Q: The target is a bacterial ApeI dehydratase-like domain-containing protein, and the binder is an antibody Fv, a heavy and a light variable domain. Here are the two starting sequences, numbered sequentially along each chain.
Target: MIKHPKLLASEISADKSECILEIYIPKEIIFFLGHFADTPILPGVVQVDWAIYFSEKLMDINKNNIRDIPQVKFTQVIFPDTQLFLSLKRENNKIRFRYFDEINIYSLGIFKI
Starting antibody: VH: QVQLVQSGAEVKKPGSSVKVSCKASGGSVRRFGLSWVRQAPGQGLEWMGWILTLVEFKNYAQKFQGRVIITADESSNTAYMELNSLKSEDTAVYYCAKETFVKIPDPETPSVYILDIWGQGTMVTVSS VL: DIVLTQTPLSLPVSLGDQASISCRSSQSLLLGEGNNALHWYLQKPGQSPKLLIYKASDRFSGVPDRFSGSGSGTDFTLKISRVEAEDLGVYFCSQSLGISPFTFGAGTKLELK

The two are predicted to dock like this:
């Protein structure tokens, strides 16, 4: 069962406070499977989960310290079989994230750590 | 078509700072990555760092960490590179260059970044 | 820390000669499906660098077909089938593995004998 996007490339700042990731979202990912929609979309909560997941993997963030509900704005739908970027930026006790490509911003948000 | 025009040549004393500007036209500095590359006289090219203003991301080459600050001002469509604590070995031509994203048809293969548009260069001379 | 080693550092030629420039990378630049993160630039005297070849073998817009690039992984070659006066200058190979940063080879000066 595939739960996470494929990480194609990354750039991480020296102090690990900023990173930008290129990811591929396979159509086989568990959140697209089965009986739900003719044209499945990436759920907003999954986008937040992945931002947290990569923050923990790449930026020395302990996800168990995340207590507050994340603030998220969704501007465009993300479809399966998509290649795009995720940026993560630490500002004191917050992580800002943005999903984007060369043309669009798909979503952006903040979670506290 | 994007064009990049840099500020004029500068003569600086050791220990001072320089701030080189790079004004874009035909596109927004918000929408593309911008690298800074320098070239000492008779030497090769040395990448210094880059900024992608769209997502407030920047990164610097390790050699320049702590001395370089790269910024962009969307309202004037201008990027800046500031180099502090100048030494004689910082004498060089400083270029800004636009990063262009080249997507590969295979979605599991990473995209490739190239530097396709360069500014004219700014000579910075550091001398006593 | 990717190191690019160019040979030769100086290449004296006569107009009409075939020229060949080598670039060797300290680690593989292969991304997959025959795509390599290796590029070639020409800097003519008094000018900014200009992109010639990207992804090891793809000519950039406006670049004459007498320029060809080849190689994969760690070994790459730029060839000029018939050198013209406008081809004189310094050739740099460059890598863009990951998103950024870039590194450059030391350059090969193509000059008249």
């Amino acid at each position: 069962m595939i739960k996470h996007p494929k990480l194609l490339a990354s750039e991480i700042s020296a102090d690990k406070s900023e990173c930008i990731l290129e990811i591929y979202i396979p159509k086989e990912i568990i959140f697209f499977l089965g009986h739900f929609a003719d044209t499945p979309i990436l759920p907003g909560v999954v986008q937040v989960d992945w931002a947290i997941y990569f923050s923990e993997k790449l930026m020395d963030i302990n996800k168990n310290n995340i207590r507050d509900i994340p603030q998220v704005k969704f501007t465009q739908v993300i479809f399966p079989d998509t290649q795009l970027f995720l940026s993560l930026k630490r500002e004191n006790n917050k992580i800002r994230f943005r999903y984007f490509d060369e043309i669009n911003i798909y979503s952006l948000g903040i979670f506290k750590i | 078509q994007v064009q990049l025009v840099q500020s004029g040549a500068e003569v600086k004393k050791p220990g001072s700072s320089v701030k080189v500007s790079c004004k874009a036209s035909g596109g927004s500095v918000r929408r593309f990555g911008l690298s800074w590359v320098r070239q000492a006289p008779g030497q090769g090219l040395e990448w210094m760092g880059w900024i992608l203003t769209l997502v407030e991301f920047k990164n610097y080459a390790q050699k320049f960490q702590g001395r370089v600050i790269i910024t962009a001002d969307e309202s004037s469509n201008t990027a800046y590179m500031e180099l502090n604590s100048l030494k004689s070995e910082d004498t060089a031509v400083y270029y800004c260059a636009k990063e262009t994203f080249v997507k590969i048809p295979d979605p599991e293969t990473p995209s490739v970044y190239i530097l396709d548009i360069w500014g004219q260069g700014t000579m910075v001379t550091v001398s006593s | 820390d990717i190191v690019l080693t160019q040979t030769p550092l100086s290449l004296p030629v006569s107009l009409g000669d075939q020229a060949s420039i080598s670039c060797r990378s300290s680690q593989s630049l292969l991304l997959g499906e025959g795509n390599n993160a290796l590029h070639w630039y020409l800097q003519k005297p008094g000018q900014s660098p200009k992109l010639l070849i990207y992804k090891a073998s793809d000519r950039f817009s406006g670049v004459p077909d007498r320029f060809s690039g080849s190689g994969s992984g760690t070994d790459f070659t730029l060839k000029i089938s018939r050198v013209e006066a406008e081809d004189l200058g310094v050739y740099f190979c460059s890598q863009s593995l990951g998103i950024s940063p870039f590194t450059f080879g030391a350059g090969t000066k193509l000059e008249l004998k």
Which part of the target does the antibody address?

A: Everything here, poses and outcomes alike, is a computational prediction of binding, not an assay result. The modelled site is mostly strands. A greasy patch (target Leu8, Ile20, Phe85, Phe100) lies among charged residues: acidic Glu11, Glu18 and Glu22, basic Lys6, Lys89 and Arg98. The heavy chain covers most of it. Heavy Phe57 in CDR-H2 rests on Glu11, Glu18, Cys19 and Ile20, while heavy Glu108 in CDR-H3 forms a salt bridge with Lys6. Light CDR-L3 adds Ile99 and Ser100.

Q: Take a mutant with heavy Glu56Asp in CDR-H2, heavy Tyr113Arg in CDR-H3 and light Ile99Leu in CDR-L3. How does it compare with the start?

A: Predicted binding is stronger, and the triple mutant becomes the incumbent. Residue 56 keeps its backbone hydrogen bond to target Lys89, and as Asp it also forms a salt bridge there; the original Glu had sat near like-charged Glu91. Arg113 gives up Tyr's contact with Phe85 and finds no steady partner. Leu99 still covers Ala9, Ser10, Ile20 and Leu21, but not Phe85. The new salt bridge may help, though the three substitutions were never separated.

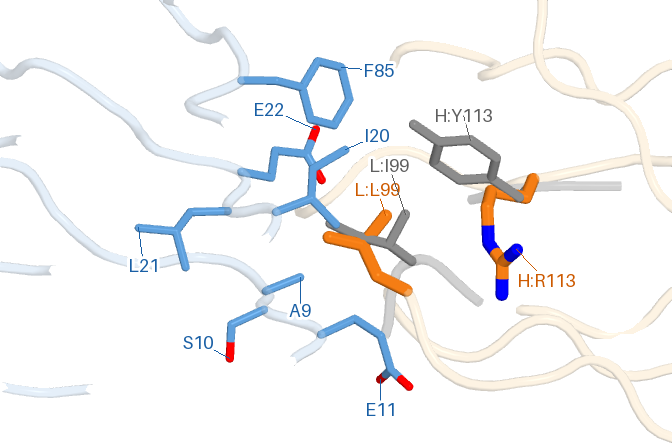
Heavy Tyr113Arg and light Ile99Leu near target Glu11, Ile20, Glu22 and Phe85, with old side chains gray, new ones orange and target residues blue. These views use one predicted model apiece and draw its polar contacts as dashes; a bond that most other predictions lack is treated as absent in the text.

Q: On that incumbent, what does heavy Val55Tyr in CDR-H2 do?

A: It makes predicted binding weaker, so the incumbent stays. Val55 nestles against target Ser87, Arg98 and Phe100; Tyr55 keeps only Phe100, and neighboring heavy Leu54 loses its own contact with that residue. A likely reason is size: the small Val suits this spot better than a bulky ring.

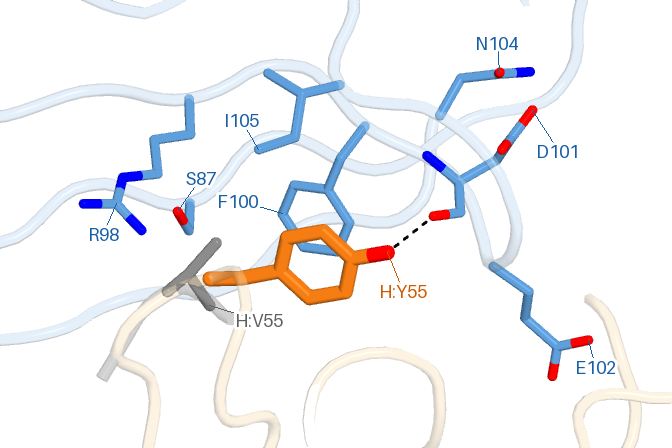
Heavy Val55Tyr beside target Ser87, Arg98 and Phe100.

Q: And heavy Phe101Leu, in CDR-H3?

A: Predicted binding is stronger, and Leu101 is carried forward in a new incumbent. Both side chains lie against target Phe85 and Glu102, although the backbone hydrogen bond from residue 101 to Glu102 disappears. Elsewhere, heavy Trp50 regains its contact and hydrogen bond with Glu11, while heavy Lys58 loses a backbone hydrogen bond to Glu18. The smaller, nonaromatic side chain appears to be enough here, but this mix of gains and losses only partly explains the result.

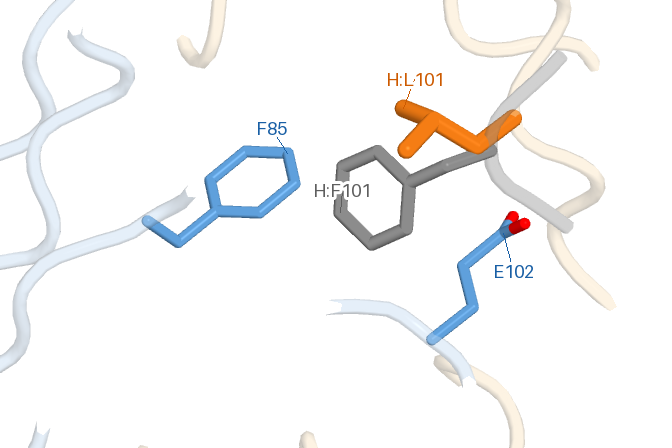
Heavy Phe101Leu beside target Phe85 and Glu102.

Q: What follows from light Leu99Phe alone, in CDR-L3?

A: Predicted binding is about the same, and the incumbent is kept. Phe99 still covers target Ala9, Ser10, Glu11 and Ile20. It trades Leu21 for Glu22 and Phe85, so the contacts shift rather than clearly grow. This patch probably accepts either greasy side chain.

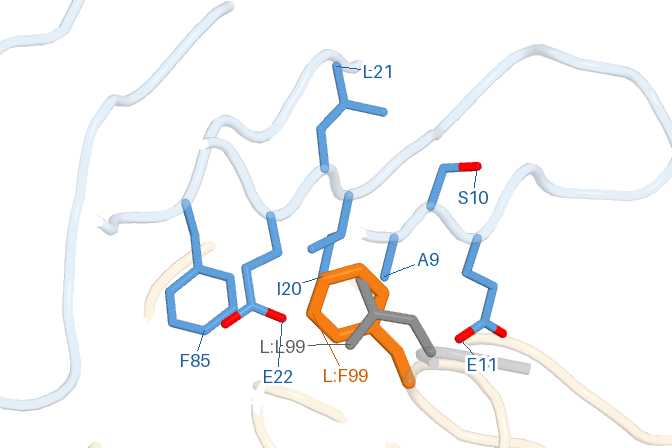
Light Leu99Phe among target Ala9, Ile20, Leu21, Glu22 and Phe85.

Q: Consider heavy Val55Trp in CDR-H2 together with Lys103Arg and Pro107Tyr in CDR-H3.

A: Predicted binding is far weaker, and the incumbent stands. The model no longer settles on a reliable docked arrangement, so no new contacts can be read. What is at stake is clear from the incumbent: Val55 touches target Ser87, Arg98 and Phe100, Pro107 lies on Tyr24, and Lys103 only grazes Gln83 and Glu102. Trp is bulkier still than the Tyr tried at 55, which may contribute, but the blame cannot be divided among three substitutions.

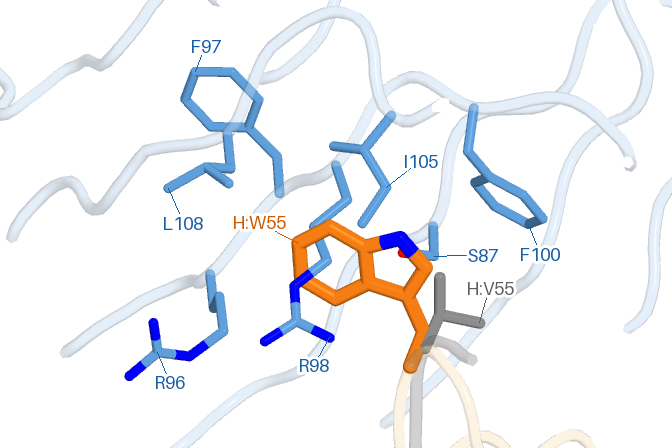
Heavy Val55Trp laid onto the earlier design's pose, near target Ser87, Arg98 and Phe100.

Q: How about heavy Asp56Gln in CDR-H2 with Pro107His and Arg113Tyr in CDR-H3?

A: This mutant also has far weaker predicted binding, again without a dependable pose, and the incumbent remains. Asp56 had paired with target Lys89 through a salt bridge and a backbone hydrogen bond; Gln carries no charge, so it could not supply that salt bridge. Pro107 had rested on Tyr24, and Arg113 had only light contact with Glu11. Losing the charge at 56 is a plausible factor, not an isolated one.

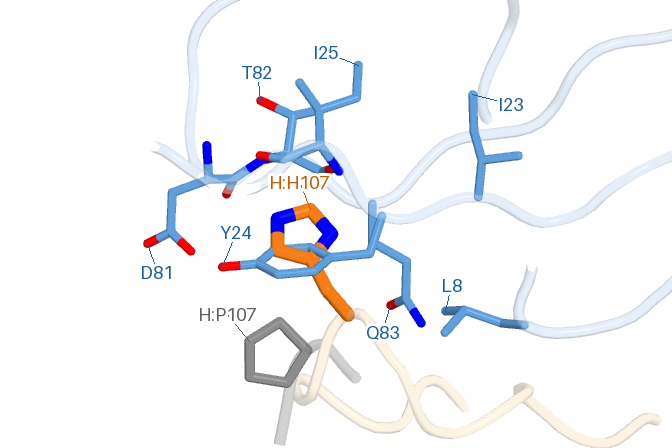
Heavy Pro107His laid onto the earlier design's pose, near target Tyr24, Asp81 and Gln83.

Q: Now heavy Glu99Gln and Ile104Leu, both in CDR-H3, are joined with light Leu99Phe.

A: Predicted binding is stronger, and all three substitutions enter the new incumbent. Light Phe99 reaches target Ala9, Ser10, Glu11, Ile20, Leu21, Glu22 and Phe85. Heavy Gln99 and Leu104 have no steady target contact, just like the residues they replace. Elsewhere, heavy Trp50 gains contact with Ile20, Lys58 recovers its backbone hydrogen bond to Glu18, and Arg113 forms a salt bridge with Glu22. Since light Leu99Phe alone changed little, the gain may depend on the heavy-chain substitutions or on the combination; the contacts do not say which.

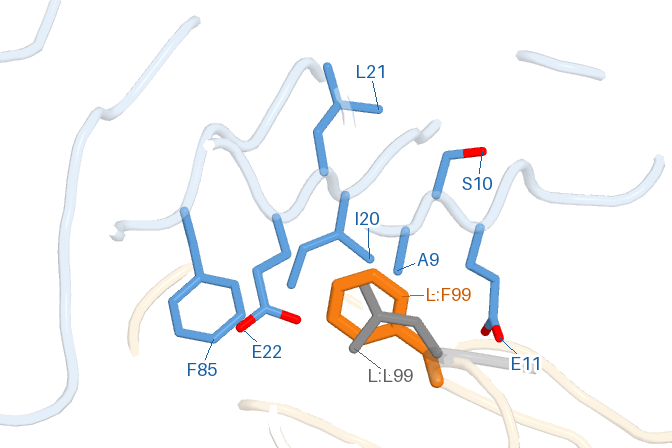
Light Leu99Phe among target Glu11, Ile20, Leu21, Glu22 and Phe85.

Q: What does heavy Pro107Glu do in CDR-H3?

A: Predicted binding is weaker, and the incumbent holds. Glu107 still lies against target Tyr24, but the backbone hydrogen bond that Pro107 made to Gln83 is gone. Heavy Trp50 also loses Ile20, and heavy Lys58 its backbone bond to Glu18. Losing the Gln83 bond is a reasonable partial explanation.

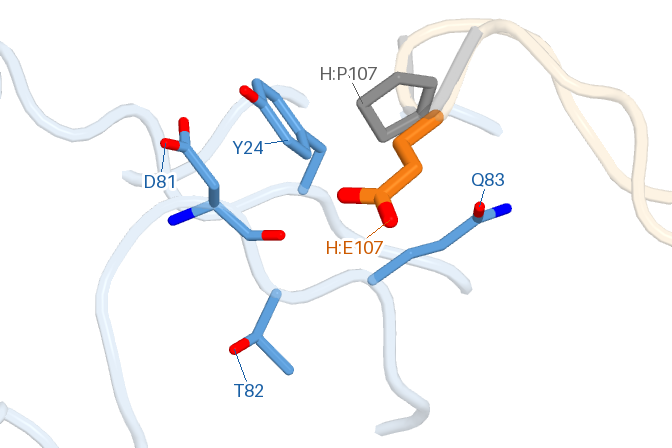
Heavy Pro107Glu beside target Tyr24, Asp81 and Gln83.

Q: Try heavy Arg30Lys in CDR-H1, Phe57Met in CDR-H2 and Pro107Arg in CDR-H3 together.

A: Predicted binding is weaker, so none is adopted. Phe57 had covered target Glu11, Glu18, Cys19 and Ile20; Met57 touches only Ile20 and Ser87. Arg107 keeps Tyr24 and gains a salt bridge with Asp81, plus a hydrogen bond to that residue's backbone, but the backbone bond to Gln83 is lost. Residue 30 goes from a faint contact with Ile105 to none, and heavy Trp50 loses Glu11 and Ile20. The reduced coverage at 57 probably matters, though the mutant does not isolate it.

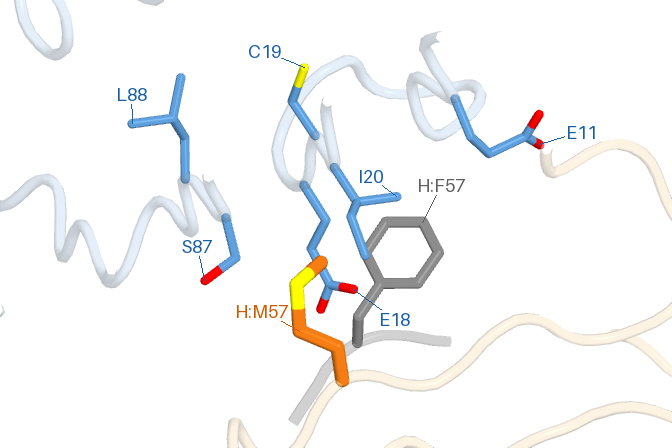
Heavy Phe57Met near target Glu11, Glu18, Cys19, Ile20 and Ser87.

Q: What about light Ser100Arg, in CDR-L3?

A: Predicted binding is weaker, and Ser100 is retained. Ser makes two hydrogen bonds to target Glu11, one from its backbone and one from its side chain. Arg100 makes no steady target contact, and heavy Trp50 loses Glu11 and Ile20 as well. Although Arg's charge is opposite to that of Glu11, its much greater bulk may not suit this close contact.

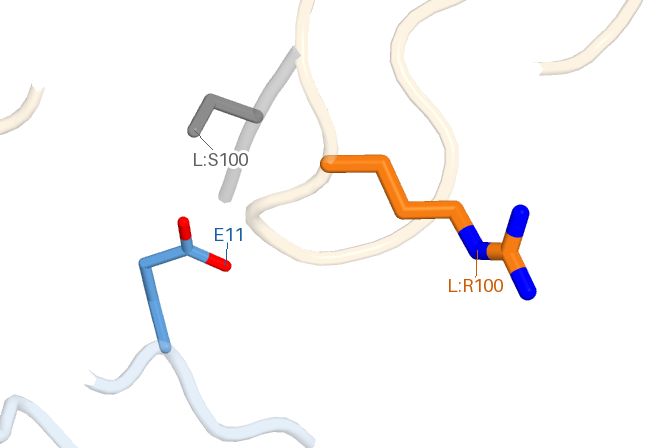
Light Ser100Arg beside target Glu11.

Q: Combine heavy Asp56Glu in CDR-H2, heavy Glu108Ser in CDR-H3 and light Phe99Ile in CDR-L3.

A: Predicted binding is about the same, and the incumbent is not replaced. Glu56 keeps both the backbone bond and the salt bridge to target Lys89, though it again sits near like-charged Glu91. Ser108 swaps a salt bridge with Lys6 for a backbone hydrogen bond to it, and still meets Tyr24. Light Ile99 keeps Ala9, Ser10, Glu11 and Ile20 but drops Leu21, Glu22 and Phe85. Heavy Arg113 loses its salt bridge with Glu22. The retained contacts may compensate for the losses, but offsetting effects cannot be ruled out.

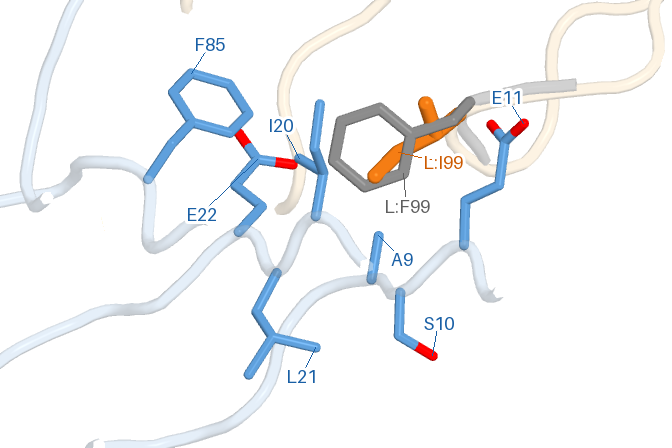
Light Phe99Ile among target Ala9, Glu11, Ile20, Glu22 and Phe85.

Q: What happens with heavy Lys103Thr, in CDR-H3?

A: Predicted binding is weaker, and Lys103 stays. Lys had only a slight contact with target Gln83, and Thr has none that lasts. The other changes lie elsewhere: heavy Leu54 loses Phe100, heavy Arg113 loses its salt bridge with Glu22, and light Phe99 loses Leu21, while heavy Gln65 gains Ala14. The direct contacts at 103 are too slight to explain the result by themselves.

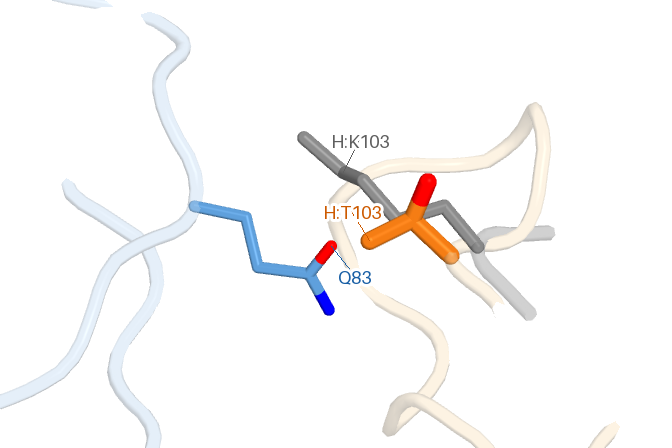
Heavy Lys103Thr beside target Gln83.

Q: And heavy Leu52Ile, in CDR-H2?

A: Predicted binding is weaker, and the incumbent is unchanged. Leu52 sits firmly against target Phe100, whereas Ile52 makes only slight contact with Phe100 and Ile20. Heavy Trp50 also loses Glu11 and Ile20. Both side chains are greasy and equal in size, so the difference probably lies in shape.

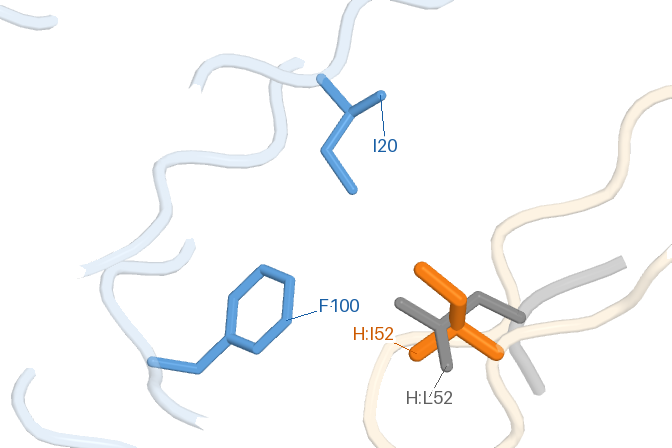
Heavy Leu52Ile beside target Ile20 and Phe100.

Q: Take heavy Arg30Tyr in CDR-H1, heavy Leu54Ala in CDR-H2 and light Phe99Trp in CDR-L3 as one mutant.

A: Predicted binding is far weaker, and the incumbent stays. Leu54 had covered target Phe100 and Ile105; Ala54 retains only a backbone hydrogen bond to Arg98. Light Trp99 holds Glu11, Ile20 and Phe85 but loses Ala9, Ser10, Leu21 and Glu22. Tyr30 has no steady contact, where Arg30 had a faint one with Ile105. Backbone bonds from heavy Pro107 to Gln83 and light Ser100 to Glu11 vanish, as does heavy Arg113's salt bridge with Glu22. Ala's small size plausibly costs greasy contact, but the three effects remain entangled.

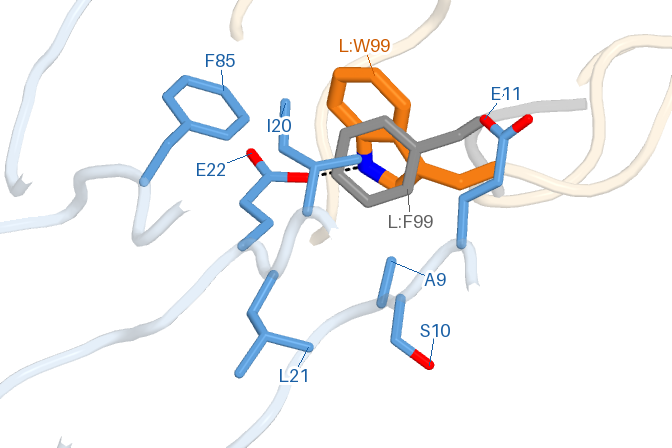
Light Phe99Trp among target Ala9, Glu11, Ile20, Leu21 and Phe85.

Q: What does heavy Glu108Asp do, in CDR-H3?

A: Predicted binding is about the same, and the incumbent is kept. Asp108 preserves the salt bridge with target Lys6 and the contact with Tyr24. The two acids share a negative charge, which probably explains why the shorter one serves equally well.

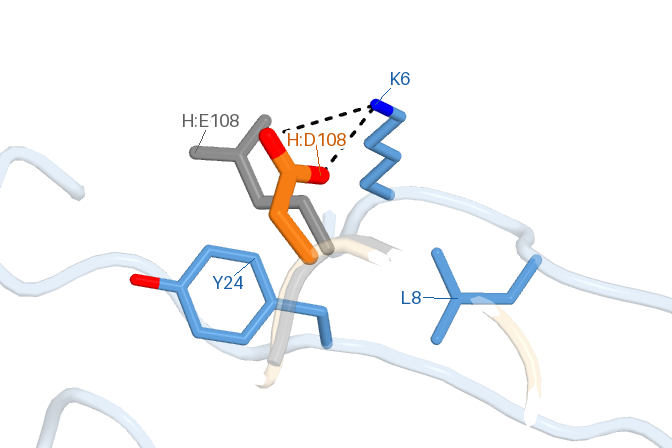
Heavy Glu108Asp beside target Lys6, Leu8 and Tyr24.

Q: Finally, consider heavy Asp56Ile and Phe57Leu in CDR-H2 with Thr109Lys in CDR-H3.

A: Predicted binding is far weaker, and the incumbent stands. Ile56 keeps the backbone bond to target Lys89 but cannot form the salt bridge. Leu57 retains Glu18 and Ile20, losing Glu11 and Cys19. Lys109 preserves the backbone bond to Gln83. Heavy Trp50 also loses Glu11, and heavy Val55 loses Ser87. Missing charge at 56 and reduced coverage at 57 are both plausible causes, but they arrive together.

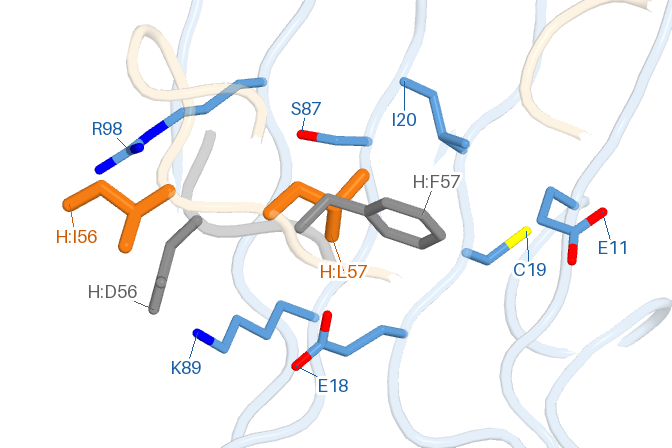
Heavy Asp56Ile and Phe57Leu near target Glu11, Glu18, Ile20 and Lys89.

Q: Which design is best overall?

A: It is the mutant that brought in heavy Glu99Gln, heavy Ile104Leu and light Leu99Phe, on top of heavy Glu56Asp, Phe101Leu and Tyr113Arg. Its predicted binding is far stronger than the starting design's, with a confidently modelled interface.
Best design: VH: QVQLVQSGAEVKKPGSSVKVSCKASGGSVRRFGLSWVRQAPGQGLEWMGWILTLVDFKNYAQKFQGRVIITADESSNTAYMELNSLKSEDTAVYYCAKQTLVKLPDPETPSVRILDIWGQGTMVTVSS VL: DIVLTQTPLSLPVSLGDQASISCRSSQSLLLGEGNNALHWYLQKPGQSPKLLIYKASDRFSGVPDRFSGSGSGTDFTLKISRVEAEDLGVYFCSQSLGFSPFTFGAGTKLELK

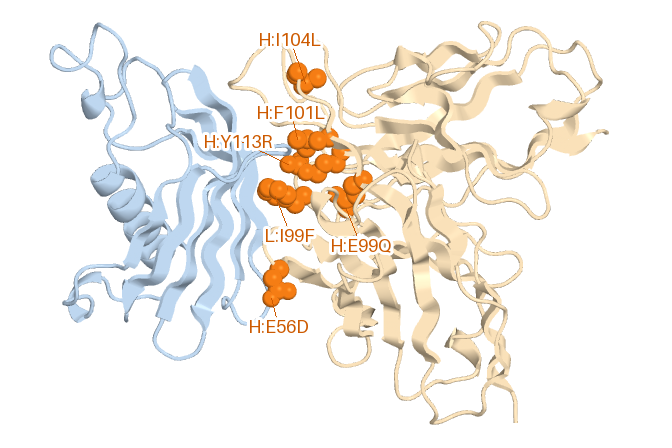
The whole final complex, with the target pale blue, the binder pale orange and the side chains that differ from the start shown as orange spheres.

Q: What, then, does this target want from a binder?

A: The predictions favor a greasy heavy CDR-H2 flanked by well-placed charge. Leu52 and the small Val55 are the better-supported choices, since Ile52 and Tyr55 each weakened predicted binding alone. Leu54 and the broad aromatic Phe57 also look worth keeping, though their replacements were tested only in company. At 56, an acid facing target Lys89 is favored: Asp and Glu both appear in well-ranked designs, while Gln and Ile appear only in much weaker combinations.

In heavy CDR-H3, Leu101 is favored over Phe, and Pro107 over every replacement tried, though only Glu107 was tested alone. An acid at 108 can pair with target Lys6, but Ser108 was tolerated in a combination, so that salt bridge may not be essential. Lys103 is worth keeping even though its contacts do not show why. Arg113 can reach target Glu22, but its own contribution is unresolved.

In light CDR-L3, position 99 accepts Leu or Phe, and probably Ile; Trp appeared only in a much weaker combination. Ser100 should stay small and polar beside target Glu11. Above all, the predictions advise against bulk at heavy 55 or light 100, and against trading heavy Pro107's place for a new salt bridge.